# Side-chain swaps in a minibinder against an Amycolatopsis DUF4349 protein

The target was a DUF4349 domain-containing protein from an unclassified Amycolatopsis, and the sequence used may represent a single domain. Its site was largely helical, with a nonpolar stretch lying between groups of charged residues.

Target sequence: MVTVAAGCGASPEAETVHAGREIRGQIELLRLVVTADRDSVPPVPSLSVTVRDAADELGSAGKDVGALTDDRARAALASITDRAVGLAHQLDDGLGDGTDAGLDRIDAQLRGIVGELARWGVTS

Starting 88-residue binder: MSEAMRERKKEVVAEVLEARREWTRRQFAEVGLTDEDFLDRFLAKIGGRLEKRLDELKDLNDEELAEVVATAILLDVMAVRIMALEEQ

Structure prediction before any mutation:
Amino acid sequence: MVTVAAGCGASPEAETVHAGREIRGQIELLRLVVTADRDSVPPVPSLSVTVRDAADELGSAGKDVGALTDDRARAALASITDRAVGLAHQLDDGLGDGTDAGLDRIDAQLRGIVGELARWGVTS
Amino acid sequence: MSEAMRERKKEVVAEVLEARREWTRRQFAEVGLTDEDFLDRFLAKIGGRLEKRLDELKDLNDEELAEVVATAILLDVMAVRIMALEEQ
């Protein structure tokens, strides 16, 4: 996900929303991969590149999260980022071999993370 | 992977990114993203990420690699559009 240009700082709330939007973009990308894998449309190597790139971007976003000044936001977004990376790895490991139930479980967890982000002002 | 094979794969990546530039521009314009610098950075980022992974894609022929690039563009464009529409 190419990021929207960062706003010039300054409030802790704006920093949190900006970081959260980066994270959410990668999560939405992962949810699109779940849909594509369920429908068996693109070849597995194509989906794997996308998933691994999303995991890398989430890792980078996690480092940016470490710079947040709001301690509670920093902890929450770090936890969200770590769980999203784990889900990306689970998705990658199961590409092409997943069951509908397994994919539904991954998607439900991604959707739950989007809901957690919304509580920090990272709305749809 | 040989230097010649790597250079050919880079050419395929660049060709697909250029072939999909106008389509991507239209997808972004539909959601109000008309900044050409953003479009340039978007495609360059995808290209750079794919070039970092060429060794993982070494066994793909040109058409298979083109499909990987096209898929990456499609999925990333859809994610950008989702985020942009939800800001409205």

All structures and binding outcomes described here were computed predictions, not measurements. Each step applied a swap to the baseline, meaning the best design up to that point, and was compared with it.

## Charged residues of binder helix 2

The first swap was R53->L. Binder R53 had formed salt bridges with target D53 and D56 and hydrogen-bonded to the backbone of target R52, despite their like charges. The mutant looked like a large step backward in predicted binding, and it could not be placed reliably on the target. Leucine offers neither a charge nor a side-chain hydrogen-bond donor, which probably left the aspartates without a key partner.

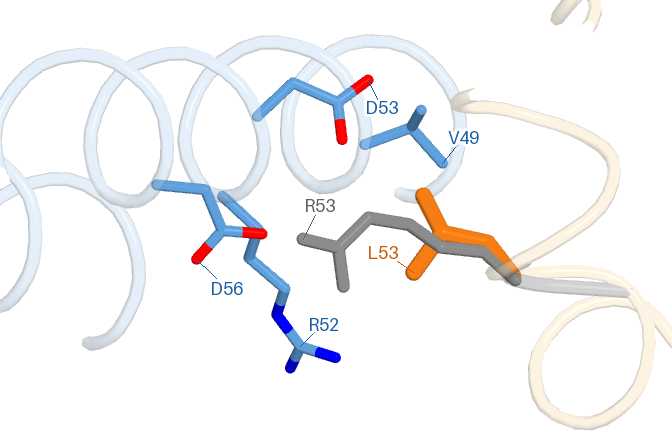
R53->L overlaid on the earlier design's pose near target V49, R52, D53 and D56, with the old side chain gray, the new one orange and target residues blue. Only one of the repeated predictions is pictured each time, with dashes for its possible hydrogen bonds; the text follows the consensus of the predictions, so the two can differ.

E56->R reversed the charge of a binder residue that had been salt-bridged to target R52. With this swap, the modelled complex was much weaker and its geometry uncertain. An attraction to R52 had presumably become a repulsion.

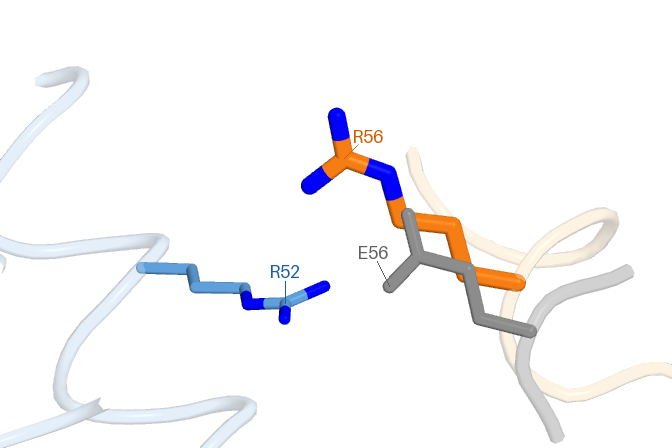
E56->R, shown with target R52.

## Binder helix 3 and the end of helix 2

E67->V replaced a glutamate that lay against target P43, in a loop. The prediction was a worse binder, with no dependable docking arrangement. The glutamate had made no salt bridge to the target, so the contacts did not readily explain the loss.

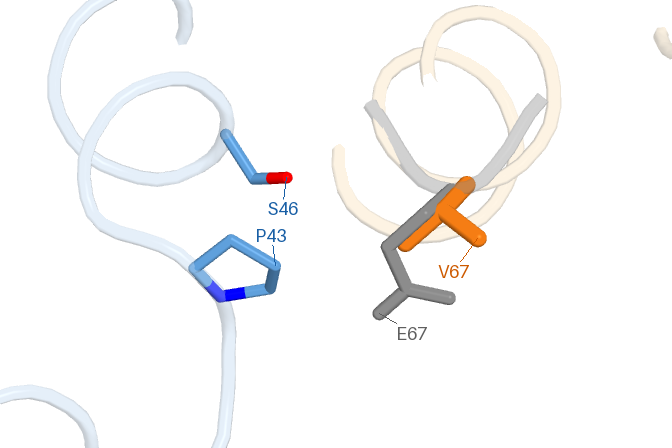
E67->V, shown with target P43 and S46.

L75->S shortened a binder side chain that rested on target T50. Predicted binding was severely impaired, and the binder's position became unclear. A small, polar serine probably could not cover a surface that includes nearby target L29, L32, V33 and L47.

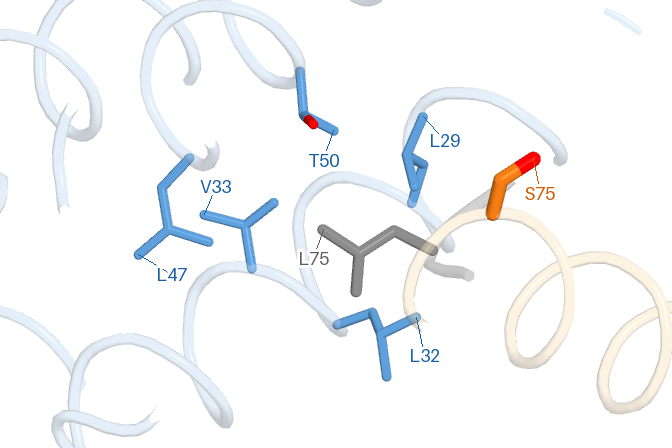
L75->S, shown with target L29, L32, V33, L47 and T50.

A79->Y enlarged a residue whose methyl group sat against target L29. In silico, affinity fell far below the baseline, and no trustworthy complex emerged. The helices likely approached too closely here to admit an aromatic ring.

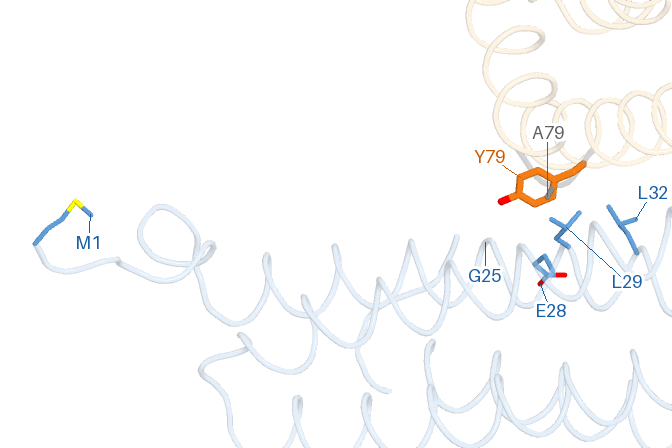
A79->Y, shown with target M1, G25, E28, L29 and L32.

L57->A, at the end of binder helix 2, trimmed a leucine that contacted target V49. This mutant appeared to be a major setback in computed binding, and its orientation was poorly defined. Alanine may have been too short to reach V49 or to support the binder's own helix packing.

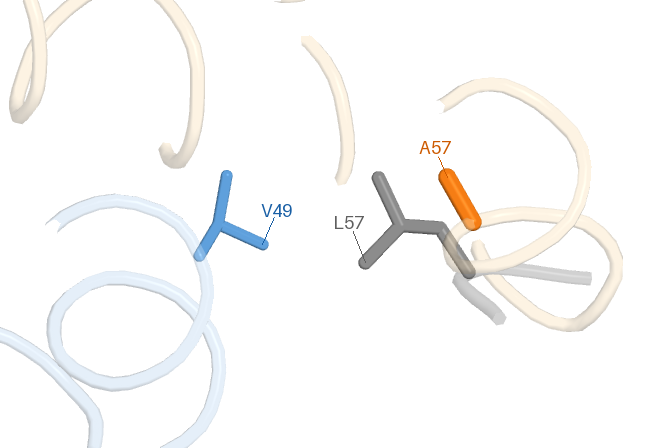
L57->A, shown with target V49.

M83->Q altered a helix 3 residue that lay across target R21, R24 and G25. Once glutamine was introduced, the predicted association was far weaker, with no well-supported binding mode. Glutamine is similar in length to methionine, so its polar amide was the likely problem on a surface formed by glycine and the hydrocarbon stems of arginines.

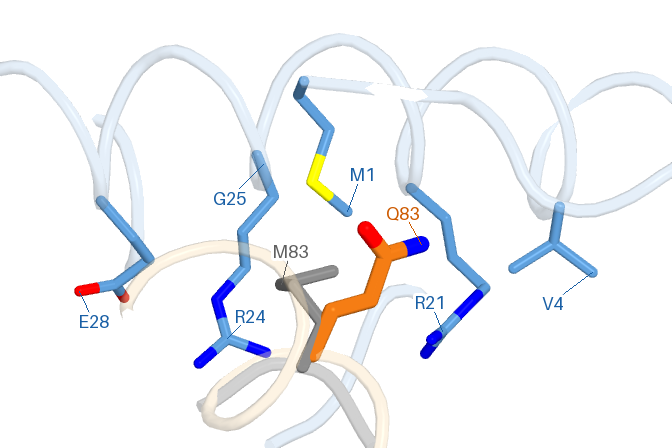
M83->Q overlaid on the earlier design's pose near target M1, V4, R21, R24, G25 and E28.

E67->F put an aromatic ring in place of the binder glutamate beside target P43. The result was a much worse predicted binder, again without a reliable placement. Rings often stack well on proline, but both hydrophobic replacements had now scored below glutamate, suggesting that this position favored a polar side chain.

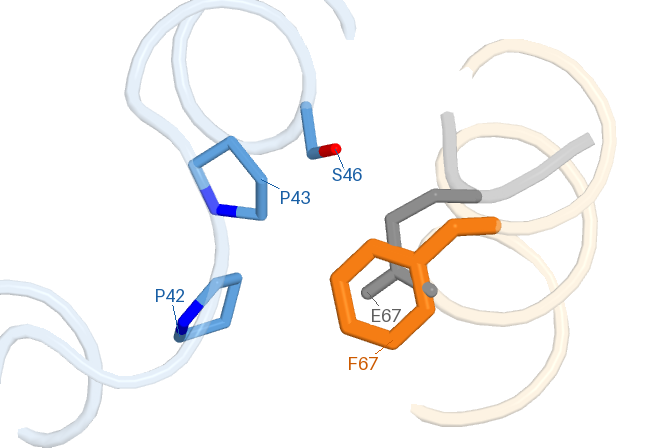
E67->F, shown with target P42, P43 and S46.

A72->K lengthened a binder residue that had only grazed target T50. Computed binding was greatly improved. The lysine reached target D53, lying against it and forming a salt bridge. It probably helped by adding a positive charge from helix 3 to an acidic patch already engaged by helix 2. K72 was carried forward in the new baseline.

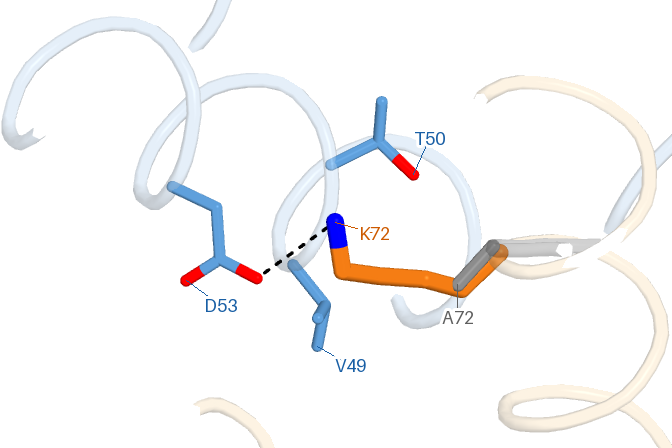
A72->K, shown with target V49, T50 and D53.

## The far end and middle of binder helix 3

E86->A removed a binder carboxylate that paired with target R24 but also sat close to target E28. In silico, affinity rose above the baseline. The alanine only brushed target R24, T123 and S124. Relief of repulsion from E28 may have outweighed the lost salt bridge. A86 joined K72 in the baseline.

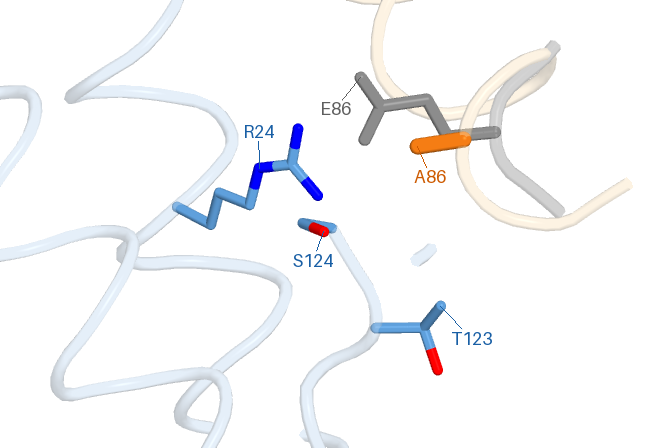
E86->A, shown with target R24, T123 and S124.

D76->A changed a mid-helix binder residue that, in this baseline, made only marginal contact with target L29 and T50. The mutant looked like a substantial loss in predicted binding. Alanine kept a faint contact with L29 alone, a change too small to explain the result. The aspartate might have helped position neighboring binder side chains.

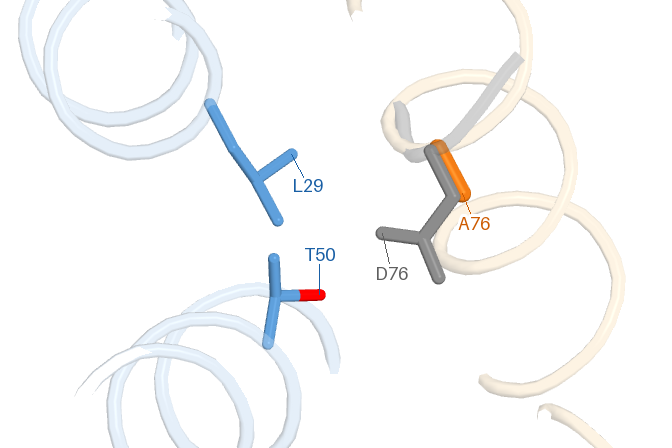
D76->A, shown with target L29 and T50.

M83->F offered a rigid ring in place of the methionine spanning target R21, R24 and G25. The modelled complex was considerably weaker. Phenylalanine still met R24 and G25 but not R21. Binder I82 also lost its packing against target E28, as did binder E87 against target R21. Hydrophobicity alone was apparently insufficient, and the ring may have displaced the end of the helix.

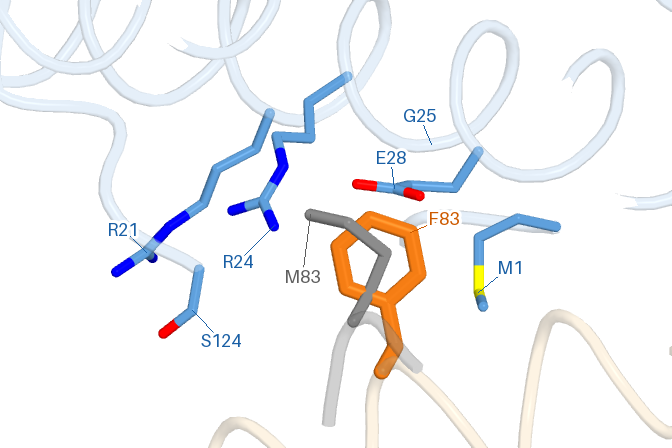
M83->F, shown with target M1, R21, R24, G25, E28 and S124.

A86->L enlarged the binder alanine that lightly touched target R24, T123 and S124. No appreciable change in binding was predicted. Leucine made only glancing contact with R24 and T123, so the extra bulk seemed to find little to bury. This fitted the idea that removing the negative charge had been what mattered. The baseline kept A86.

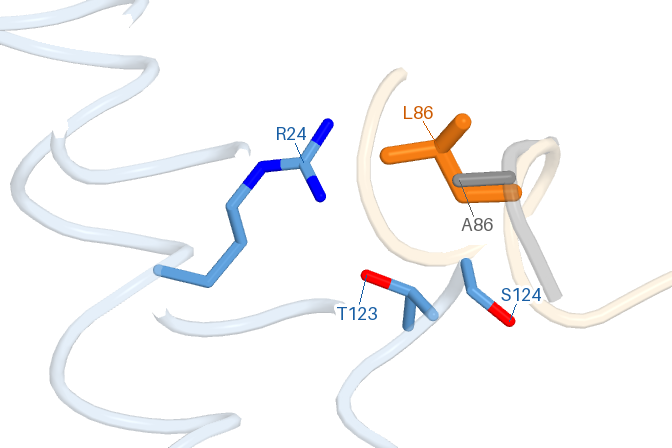
A86->L, shown with target R24, T123 and S124.

## The binder loop and the helical contact face

L33->I changed a binder loop residue with no persistent target contact. Predicted binding was preserved. Isoleucine likewise made no lasting contact, and this conservative swap probably left the fold undisturbed. L33 was retained.

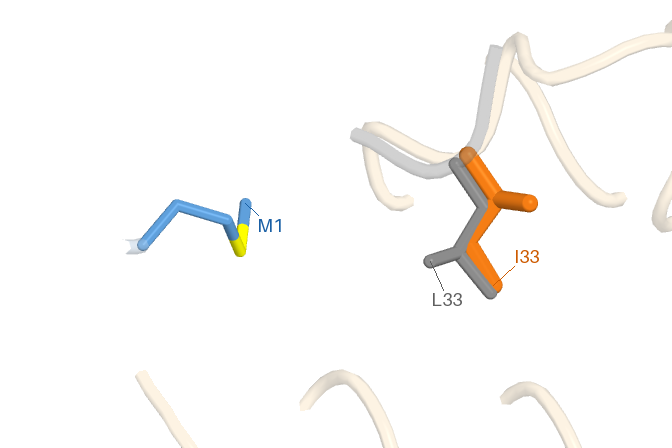
L33->I, shown with target M1.

M83->E placed a negative charge where binder methionine had covered target R21, R24 and G25. Computed affinity declined sharply relative to the baseline. The glutamate formed a salt bridge with R24, and binder K72 gained contact with target V49, but the methionine's packing was gone. Binder I82 and E87 lost their packing on target E28 and R21, respectively, and binder R49 lost its salt bridge to target D56. Together, the swaps at position 83 suggested a need for a side chain that was both nonpolar and flexible.

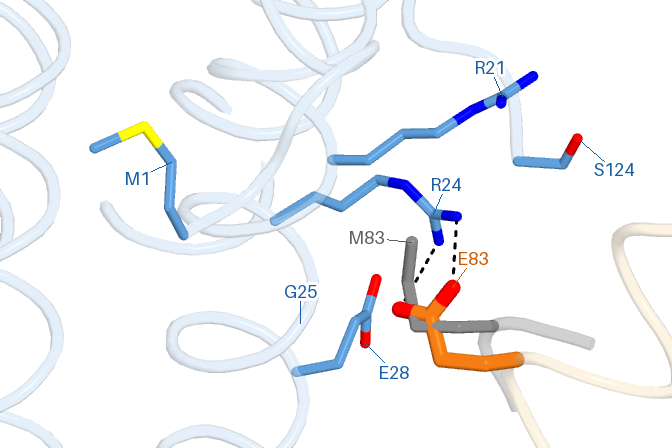
M83->E, shown with target M1, R21, R24, G25, E28 and S124.

L75->Y introduced a larger side chain at the binder leucine resting on target T50. The mutant looked like a step backward in modelled binding. Tyrosine reached target L32, V33, A36, P42 and L47 as well as T50, but binder R49 no longer lay against target D53, nor binder V68 against target P45. The ring may have gained its contacts by shifting the rest of the interface. With serine also disfavored, a medium-sized hydrophobic residue seemed to fit best.

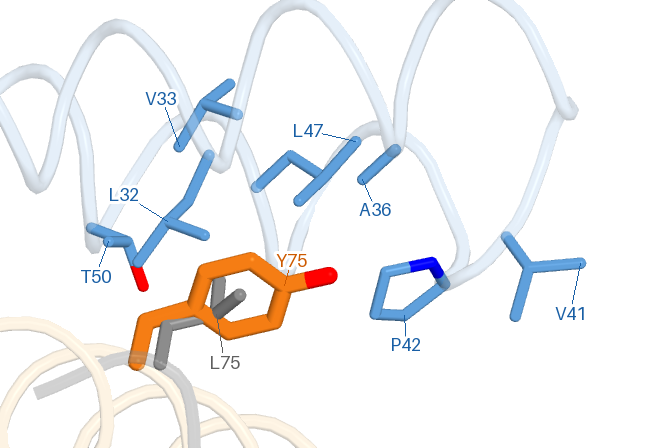
L75->Y, shown with target L32, V33, A36, V41, P42, L47 and T50.

F38->S replaced a residue in binder helix 2 that had no sustained contact with the target. The predicted complex was about as tight as before. Serine also stayed out of the interface, which probably explained the tolerance, although this did not establish whether the binder's own stability had changed. F38 was retained.

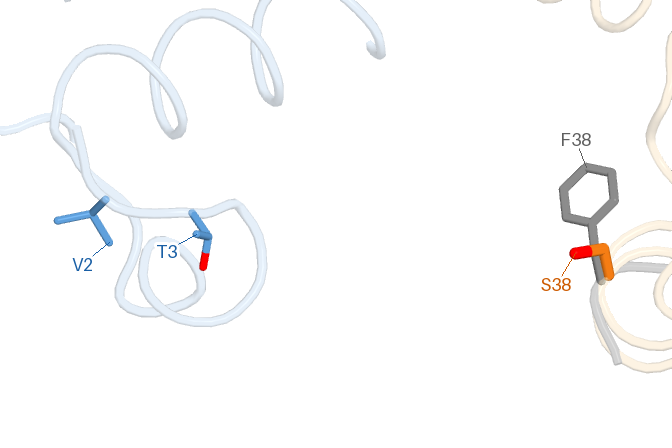
F38->S, shown with target V2 and T3.

## The resulting complex

The best design overall was A72->K + E86->A. It was predicted to bind far better than the starting design, and its interface was modelled with confidence.

Final binder sequence: MSEAMRERKKEVVAEVLEARREWTRRQFAEVGLTDEDFLDRFLAKIGGRLEKRLDELKDLNDEELAEVVATKILLDVMAVRIMALAEQ

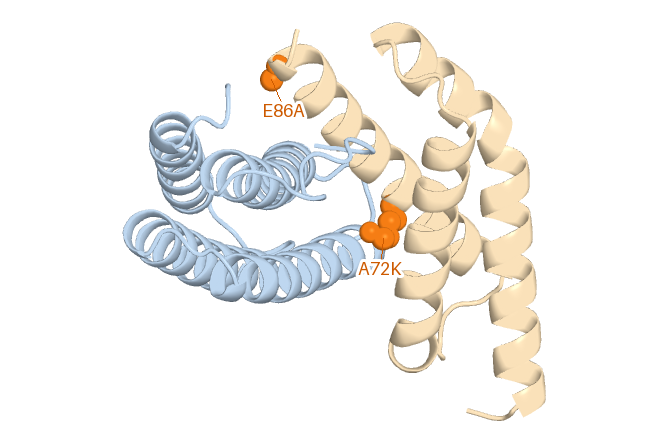
The whole final complex, with the target pale blue, the binder pale orange and the side chains that differ from the start as orange spheres.

## What the target favored

The predictions favored positive charge facing target D53, D56 and E57. Binder R53 and K72 supplied it, along with K45 and R49, which were not varied. Target R52 called for the opposite charge, provided by binder E56.

Along the less polar stretch, the predictions favored closely matched sizes: leucine at binder 57 against target V49, leucine at 75 against target T50, alanine at 79 against target L29, and flexible methionine at 83 over target R21, R24 and G25. Binder V68, T71, M78 and I82 completed the packing and E87 paired with target R21, though none was tested. Binder E67 and D76 were best kept, for reasons their contacts did not reveal, while position 86 did better uncharged, as alanine or leucine.

The changes to avoid were aromatic rings at binder 67, 75, 79 and 83, shorter side chains at 57 and 75, polar residues at 83, loss of the charges at 53 and 56, and an acid at 86 near target E28. A new salt bridge or a broader contact was not favored when it came at the expense of existing packing.